Design review of an antibody Fv against a Marsarchaeota iron dependent repressor domain protein

The target was the iron dependent repressor metal binding and dimerisation domain-containing protein from Candidatus Marsarchaeota.

Target sequence, its residues cited without a prefix: MFGLSDKEARYIKTIEKLGGSNVRLRDLAKEMGVSTPSALEEVRHLMAKGLVFNNHGQIELTSKGKNALETLRRAHIALETIFAKQGLTGEEACGEIHTFDYAVPEHLVQKLYEAAGRPMLCPKGKAEC

Starting Fv, its heavy (H:) and light (L:) chains each numbered sequentially: VH: QVQLQESGPGLVKPSETLSLTCTVSGFSISRGTWHWVRQAPGKGLEWLGVIYSYGGTDYNTPFTSRLTISVDTSKNQFSLKLSSVTAADTAVYYCARILDYDGVHWGQGTLVTVSS VL: EIVLTQSPDFQSVTPKEKVTITCRASQSISSHLHWYQQKPDQSPKLLIKHASTLDSGIPSRFSGSGSGTDFTLTINSLEAEDAATYYCQQIEYLPLTFGQGTKLEIK

All structures, and all judgments of whether an edit helped, hurt or preserved binding, were computed rather than measured.

Step 1 tried H:Y54L with L:L94Y: a far worse binder, by prediction. H:Tyr54 had rested against Lys66, while L:Leu94 had made a backbone-to-backbone hydrogen bond with Arg118 and lain against Arg118 and Met120. The edited binder could not be placed reliably on the target, so there were no new contacts to compare. Tyrosine may have been too bulky at L:94, but neither edit could be blamed alone.

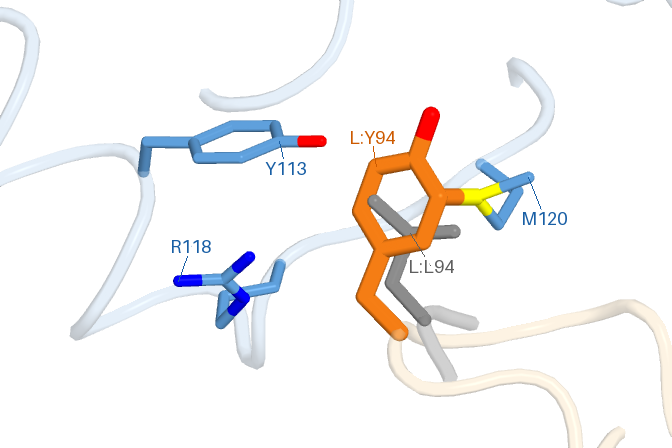
L:L94Y near Tyr113, Arg118 and Met120, with the old side chain in gray, the new one in orange and target residues in blue. In every panel, a dashed line is a polar contact in that particular model; the description keeps to bonds found in a majority of the models.

The short version for step 2, H:S30R with H:Y52F: likely better binding. H:Ser30 had made no steady contact, whereas the longer arginine reached Gly19 and hydrogen-bonded to its backbone. H:Phe52 kept the tyrosine's contact with Met120 and added Arg73 and Glu128. Nearby, H:Thr33 met Met120, H:Tyr54 left Lys66 and bonded to Arg73, and the H:Thr57 backbone bonded to Arg74. The broader heavy-chain footprint plausibly explained the gain, and both edits were carried forward.

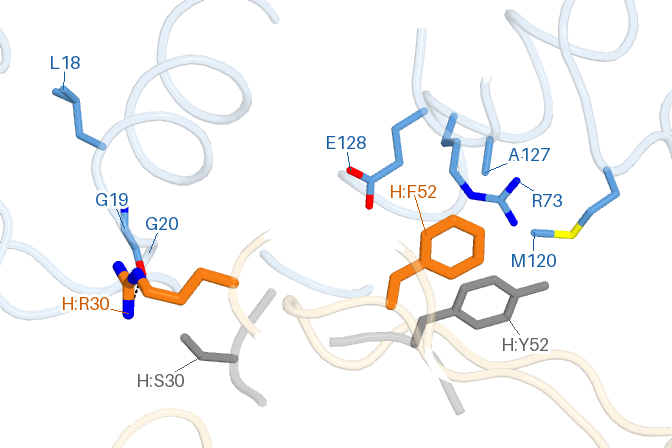
H:Y52F and H:S30R with Gly19, Arg73, Met120 and Glu128.

Step 3 introduced H:V50F and H:L99F, and the running best was predicted to remain the better binder by far. The phenylalanines touched the same residues as their predecessors, Met120 from H:50 and both Met120 and Leu121 from H:99. However, H:Thr33 and H:Phe52 lost Met120, and H:Tyr54 lost its bond to Arg73. The added rings probably crowded a methionine that was already well surrounded. Neither edit was kept.

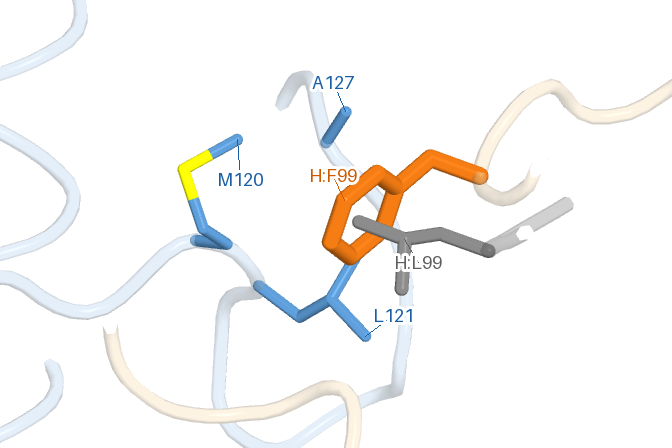
H:L99F beside Met120, Leu121 and Ala127.

With H:Y54F and H:D58S in step 4, predicted binding weakened sharply. H:Tyr54 had hydrogen-bonded to Glu70 and Arg73, and H:Asp58, although close to the like-charged Glu70, had formed salt bridges with Arg73, Arg74 and Arg118. No dependable bound arrangement emerged for the variant. Removing a hydroxyl and a carboxylate together presumably left this charged surface without partners, though their separate costs were unknown. The pair was dropped.

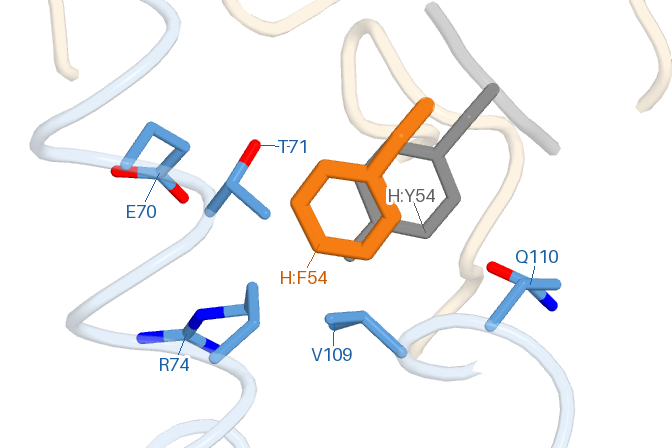
H:Y54F with Glu70, Thr71, Arg74, Val109 and Gln110, the old binder laid onto the new pose.

Modeling suggested that, upon H:R30Y in step 5, the binder lost affinity for the target. The tyrosine lay against Gly20 and Lys66 but did not replace the arginine's hydrogen bond to the Gly19 backbone. The bond from H:Thr57 to Arg74 also disappeared, as did the contact of H:Thr33 with Met120. A flexible hydrogen-bond donor seemed to suit this glycine loop better than a stiff ring, and H:Arg30 stayed.

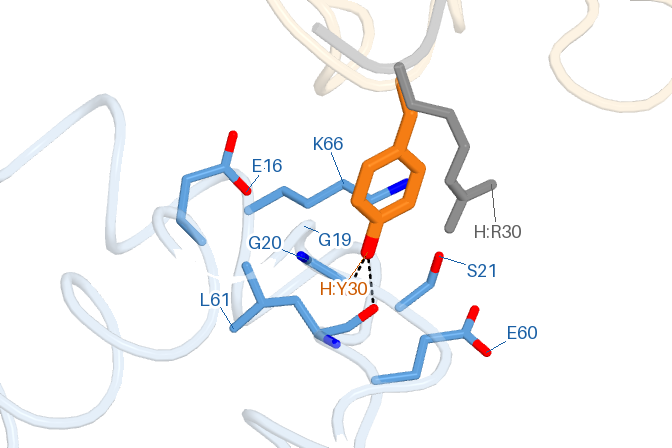
H:R30Y with Glu16, Gly19, Gly20 and Lys66, the old binder laid onto the new pose.

In step 6, the binder carrying H:D100G underperformed the running best in predicted binding. Neither aspartate nor glycine touched the target steadily, so direct contacts did not explain the result. Elsewhere, H:Tyr54 lost its hydrogen bonds to Glu70 and Arg73, and H:Thr33 lost Met120. Glycine may have loosened CDR-H3 and shifted the neighboring loops. The aspartate was retained.

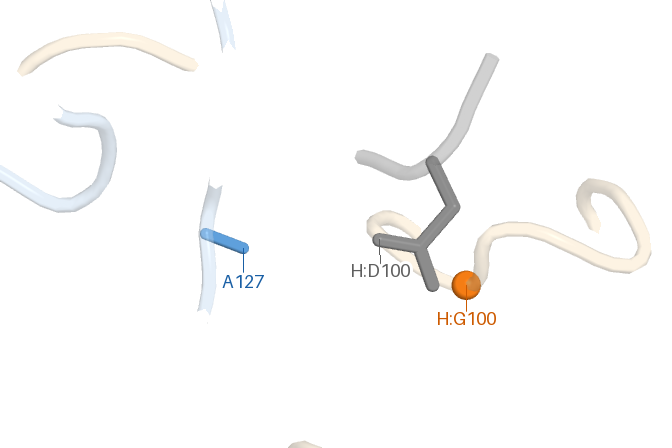
H:D100G with the target's Ala127.

Step 7 tried L:L94Q: a worse binder in the model. Glutamine preserved the leucine's backbone bond to Arg118 and its contacts with Arg118 and Met120, and even added a hydrogen bond to Tyr113. Yet H:Thr33 and H:Phe52 came away from Met120, and H:Thr57 lost Arg74. A polar amide was probably a poorer neighbor for the methionine than leucine, at a cost the new bond did not repay. L:Leu94 stayed.

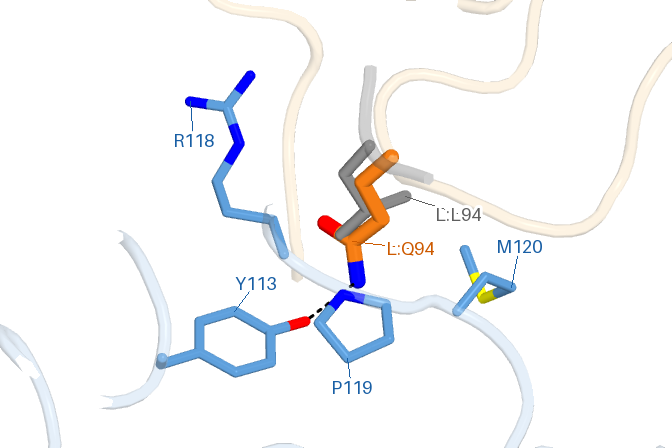
L:L94Q among Tyr113, Arg118, Pro119 and Met120.

The short version for step 8, H:R30S with L:H32N: likely much worse binding. Back at serine, H:30 gave up Gly19 and only grazed Lys66, while L:Asn32 still met Leu121 as the histidine had. H:Phe52 lost Arg73, although H:Arg31 gained a salt bridge with Glu16. The result fitted a useful role for H:Arg30, but the smaller side chain at L:32 could have contributed too. Both edits were discarded.

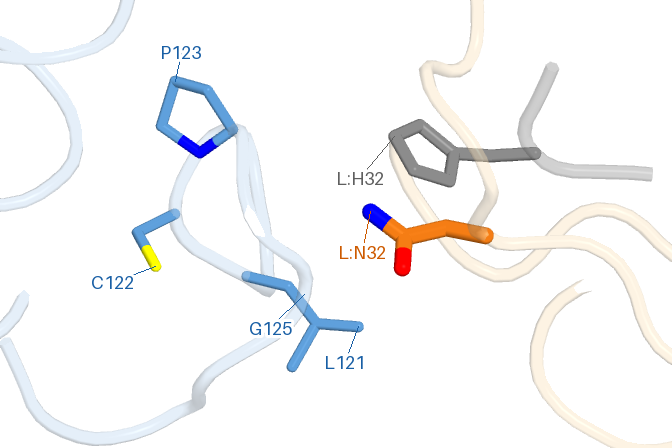
L:H32N near Leu121, Cys122, Pro123 and Gly125.

Step 9 introduced L:E92K, and the running best was predicted to be outperformed. Lysine made the same backbone-to-backbone hydrogen bond with Met120 as glutamate had. The changes lay elsewhere: H:Arg30 gained a salt bridge with Glu16 and a bond to its backbone, and H:His35 reached Met120. H:Asp58 was no longer close to Glu70, while H:Tyr54 lost its bonds to Glu70 and Arg73. The charge reversal may have altered how the Fv sat, but local contacts did not explain the gain. The edit was carried forward.

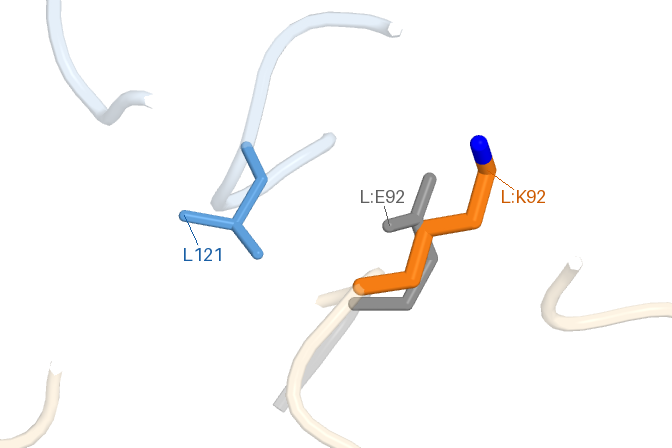
L:E92K with the target's Leu121.

With H:T57D and H:D100Q in step 10, computed binding weakened. H:Asp57 kept the backbone bond to Arg74, and H:Gln100 lay against Leu121 and Gly125, as H:Asp100 by then did. The unchanged contacts offered no explanation. This edit and the earlier glycine both removed the charge at H:100, which hinted that it mattered, though H:T57D could also have been responsible. Neither edit was adopted.

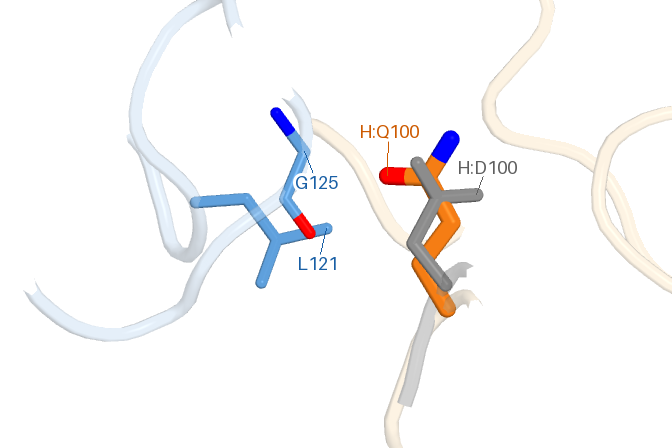
H:D100Q beside Leu121 and Gly125.

Modeling suggested that, upon L:I91L in step 11, the binder roughly retained its affinity for the target. Leucine sat against Leu121 just as isoleucine had, and nothing else changed at the interface. This hydrophobic contact apparently tolerated either branching pattern. The running best kept L:Ile91.

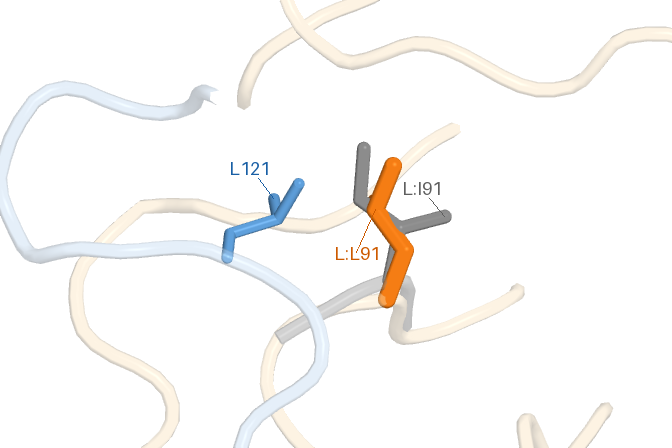
L:I91L next to the target's Leu121.

In step 12, the binder carrying H:F52W and L:H32M fell far short of the running best in predicted binding. Tryptophan still touched Arg73 and Met120, and methionine still touched Leu121. Around them, H:Leu99 gained Met120 but H:His35 lost it, and H:Arg30 lost both its packing against Gly19 and its bond to the Glu16 backbone. The larger indole may have pushed CDR-H1 out of position, although the loss of L:His32 could not be excluded as the cause. Both edits were dropped.

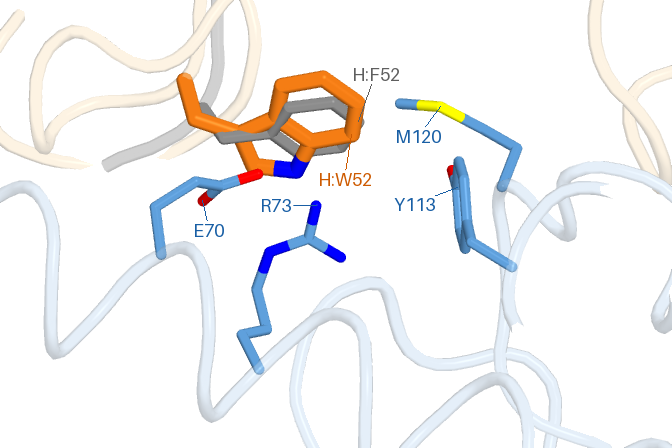
H:F52W among Glu70, Arg73, Tyr113 and Met120.

Step 13 tried H:Y54T with L:I91L: a better binder, by prediction. H:Tyr54 had spread across Glu16, Leu69, Glu70, Arg73 and Glu128, by then without a hydrogen bond. Threonine touched only Leu69 and Glu70, but hydrogen-bonded to Glu70, while L:Leu91 kept the contact with Leu121. Since L:I91L alone had been about neutral on the same background, H:Y54T probably supplied the gain, perhaps by bringing a hydroxyl to the helix with less bulk. Both edits were carried forward.

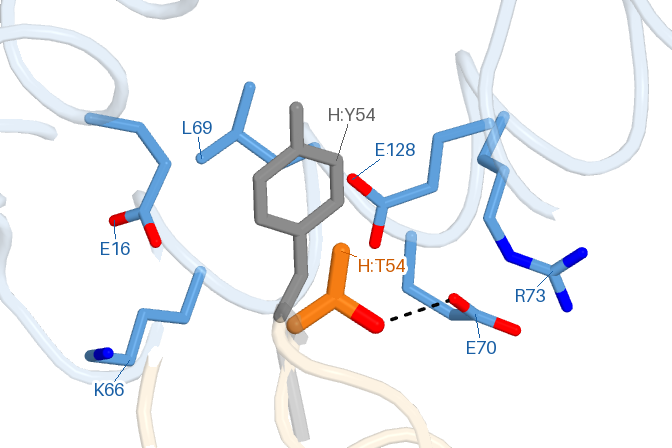
H:Y54T with Glu16, Lys66, Leu69, Glu70, Arg73 and Glu128.

The short version for step 14, H:G56A: likely worse binding. Alanine made fuller contact with Glu70, which glycine had only brushed. In exchange, H:Thr57 lost its backbone bond to Arg74, H:Phe52 lost Met120 and L:His32 lost Leu121. The methyl group may have acted as a wedge, or disfavored a CDR-H2 turn that glycine allowed. H:Gly56 stayed.

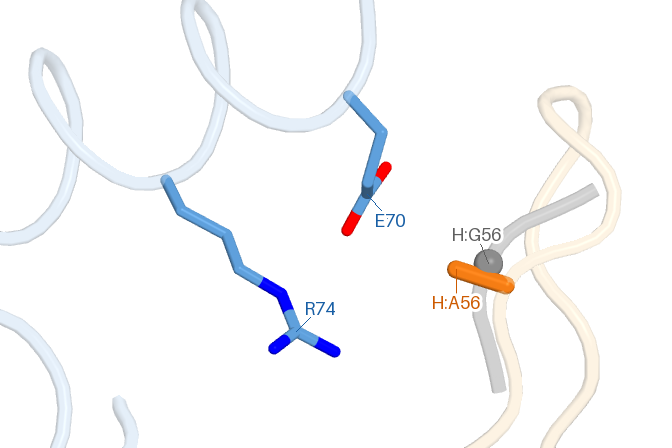
H:G56A beside Glu70 and Arg74.

The best design overall came from step 13 and carried H:S30R, H:Y52F, H:Y54T, L:I91L and L:E92K. It was predicted to bind far better than the starting Fv, with a confidently modeled interface.

Final sequence: VH: QVQLQESGPGLVKPSETLSLTCTVSGFSIRRGTWHWVRQAPGKGLEWLGVIFSTGGTDYNTPFTSRLTISVDTSKNQFSLKLSSVTAADTAVYYCARILDYDGVHWGQGTLVTVSS VL: EIVLTQSPDFQSVTPKEKVTITCRASQSISSHLHWYQQKPDQSPKLLIKHASTLDSGIPSRFSGSGSGTDFTLTINSLEAEDAATYYCQQLKYLPLTFGQGTKLEIK

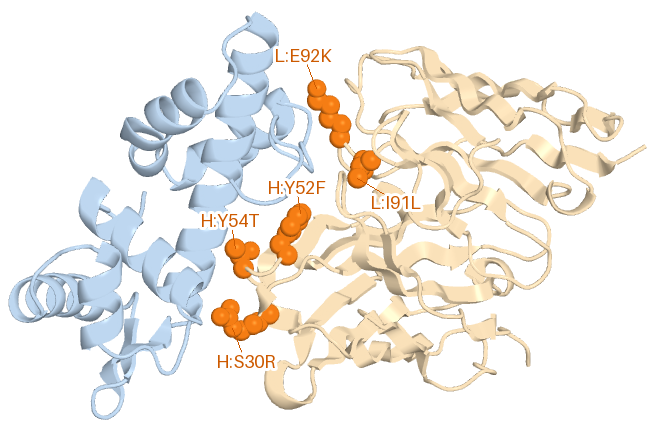
The whole final complex, with the target in pale blue, the binder in pale orange and side chains that differ from the start as orange spheres.

The predictions favored a binder that enclosed the target loop around Met120 and Leu121 with moderately sized, mostly nonpolar side chains. H:His35, H:Phe52, L:Leu94 and L:Leu96 surrounded Met120, while L:His32, H:Asp100 and either leucine or isoleucine at L:91 met Leu121. L:Tyr93 covered Gly117 and Pro119, and the backbones of L:92 and L:94 bonded to the same loop, with lysine preferred to glutamate at L:92.

Beyond that loop, the predictions favored polar partners: arginine at H:30 for Glu16 and Gly19, small hydroxyl side chains at H:53 for Glu128 and H:54 for Glu70, and aspartate at H:58 for Arg74 and Arg118. Glycine was preferred at H:56, next to the backbone bond from H:Thr57 to Arg74. They argued against glutamine at L:94, tyrosine at H:30 and glycine at H:100. On the weaker evidence of paired edits, they also argued against adding aromatic bulk around Met120, replacing L:His32, or stripping the polar groups from H:54 and H:58.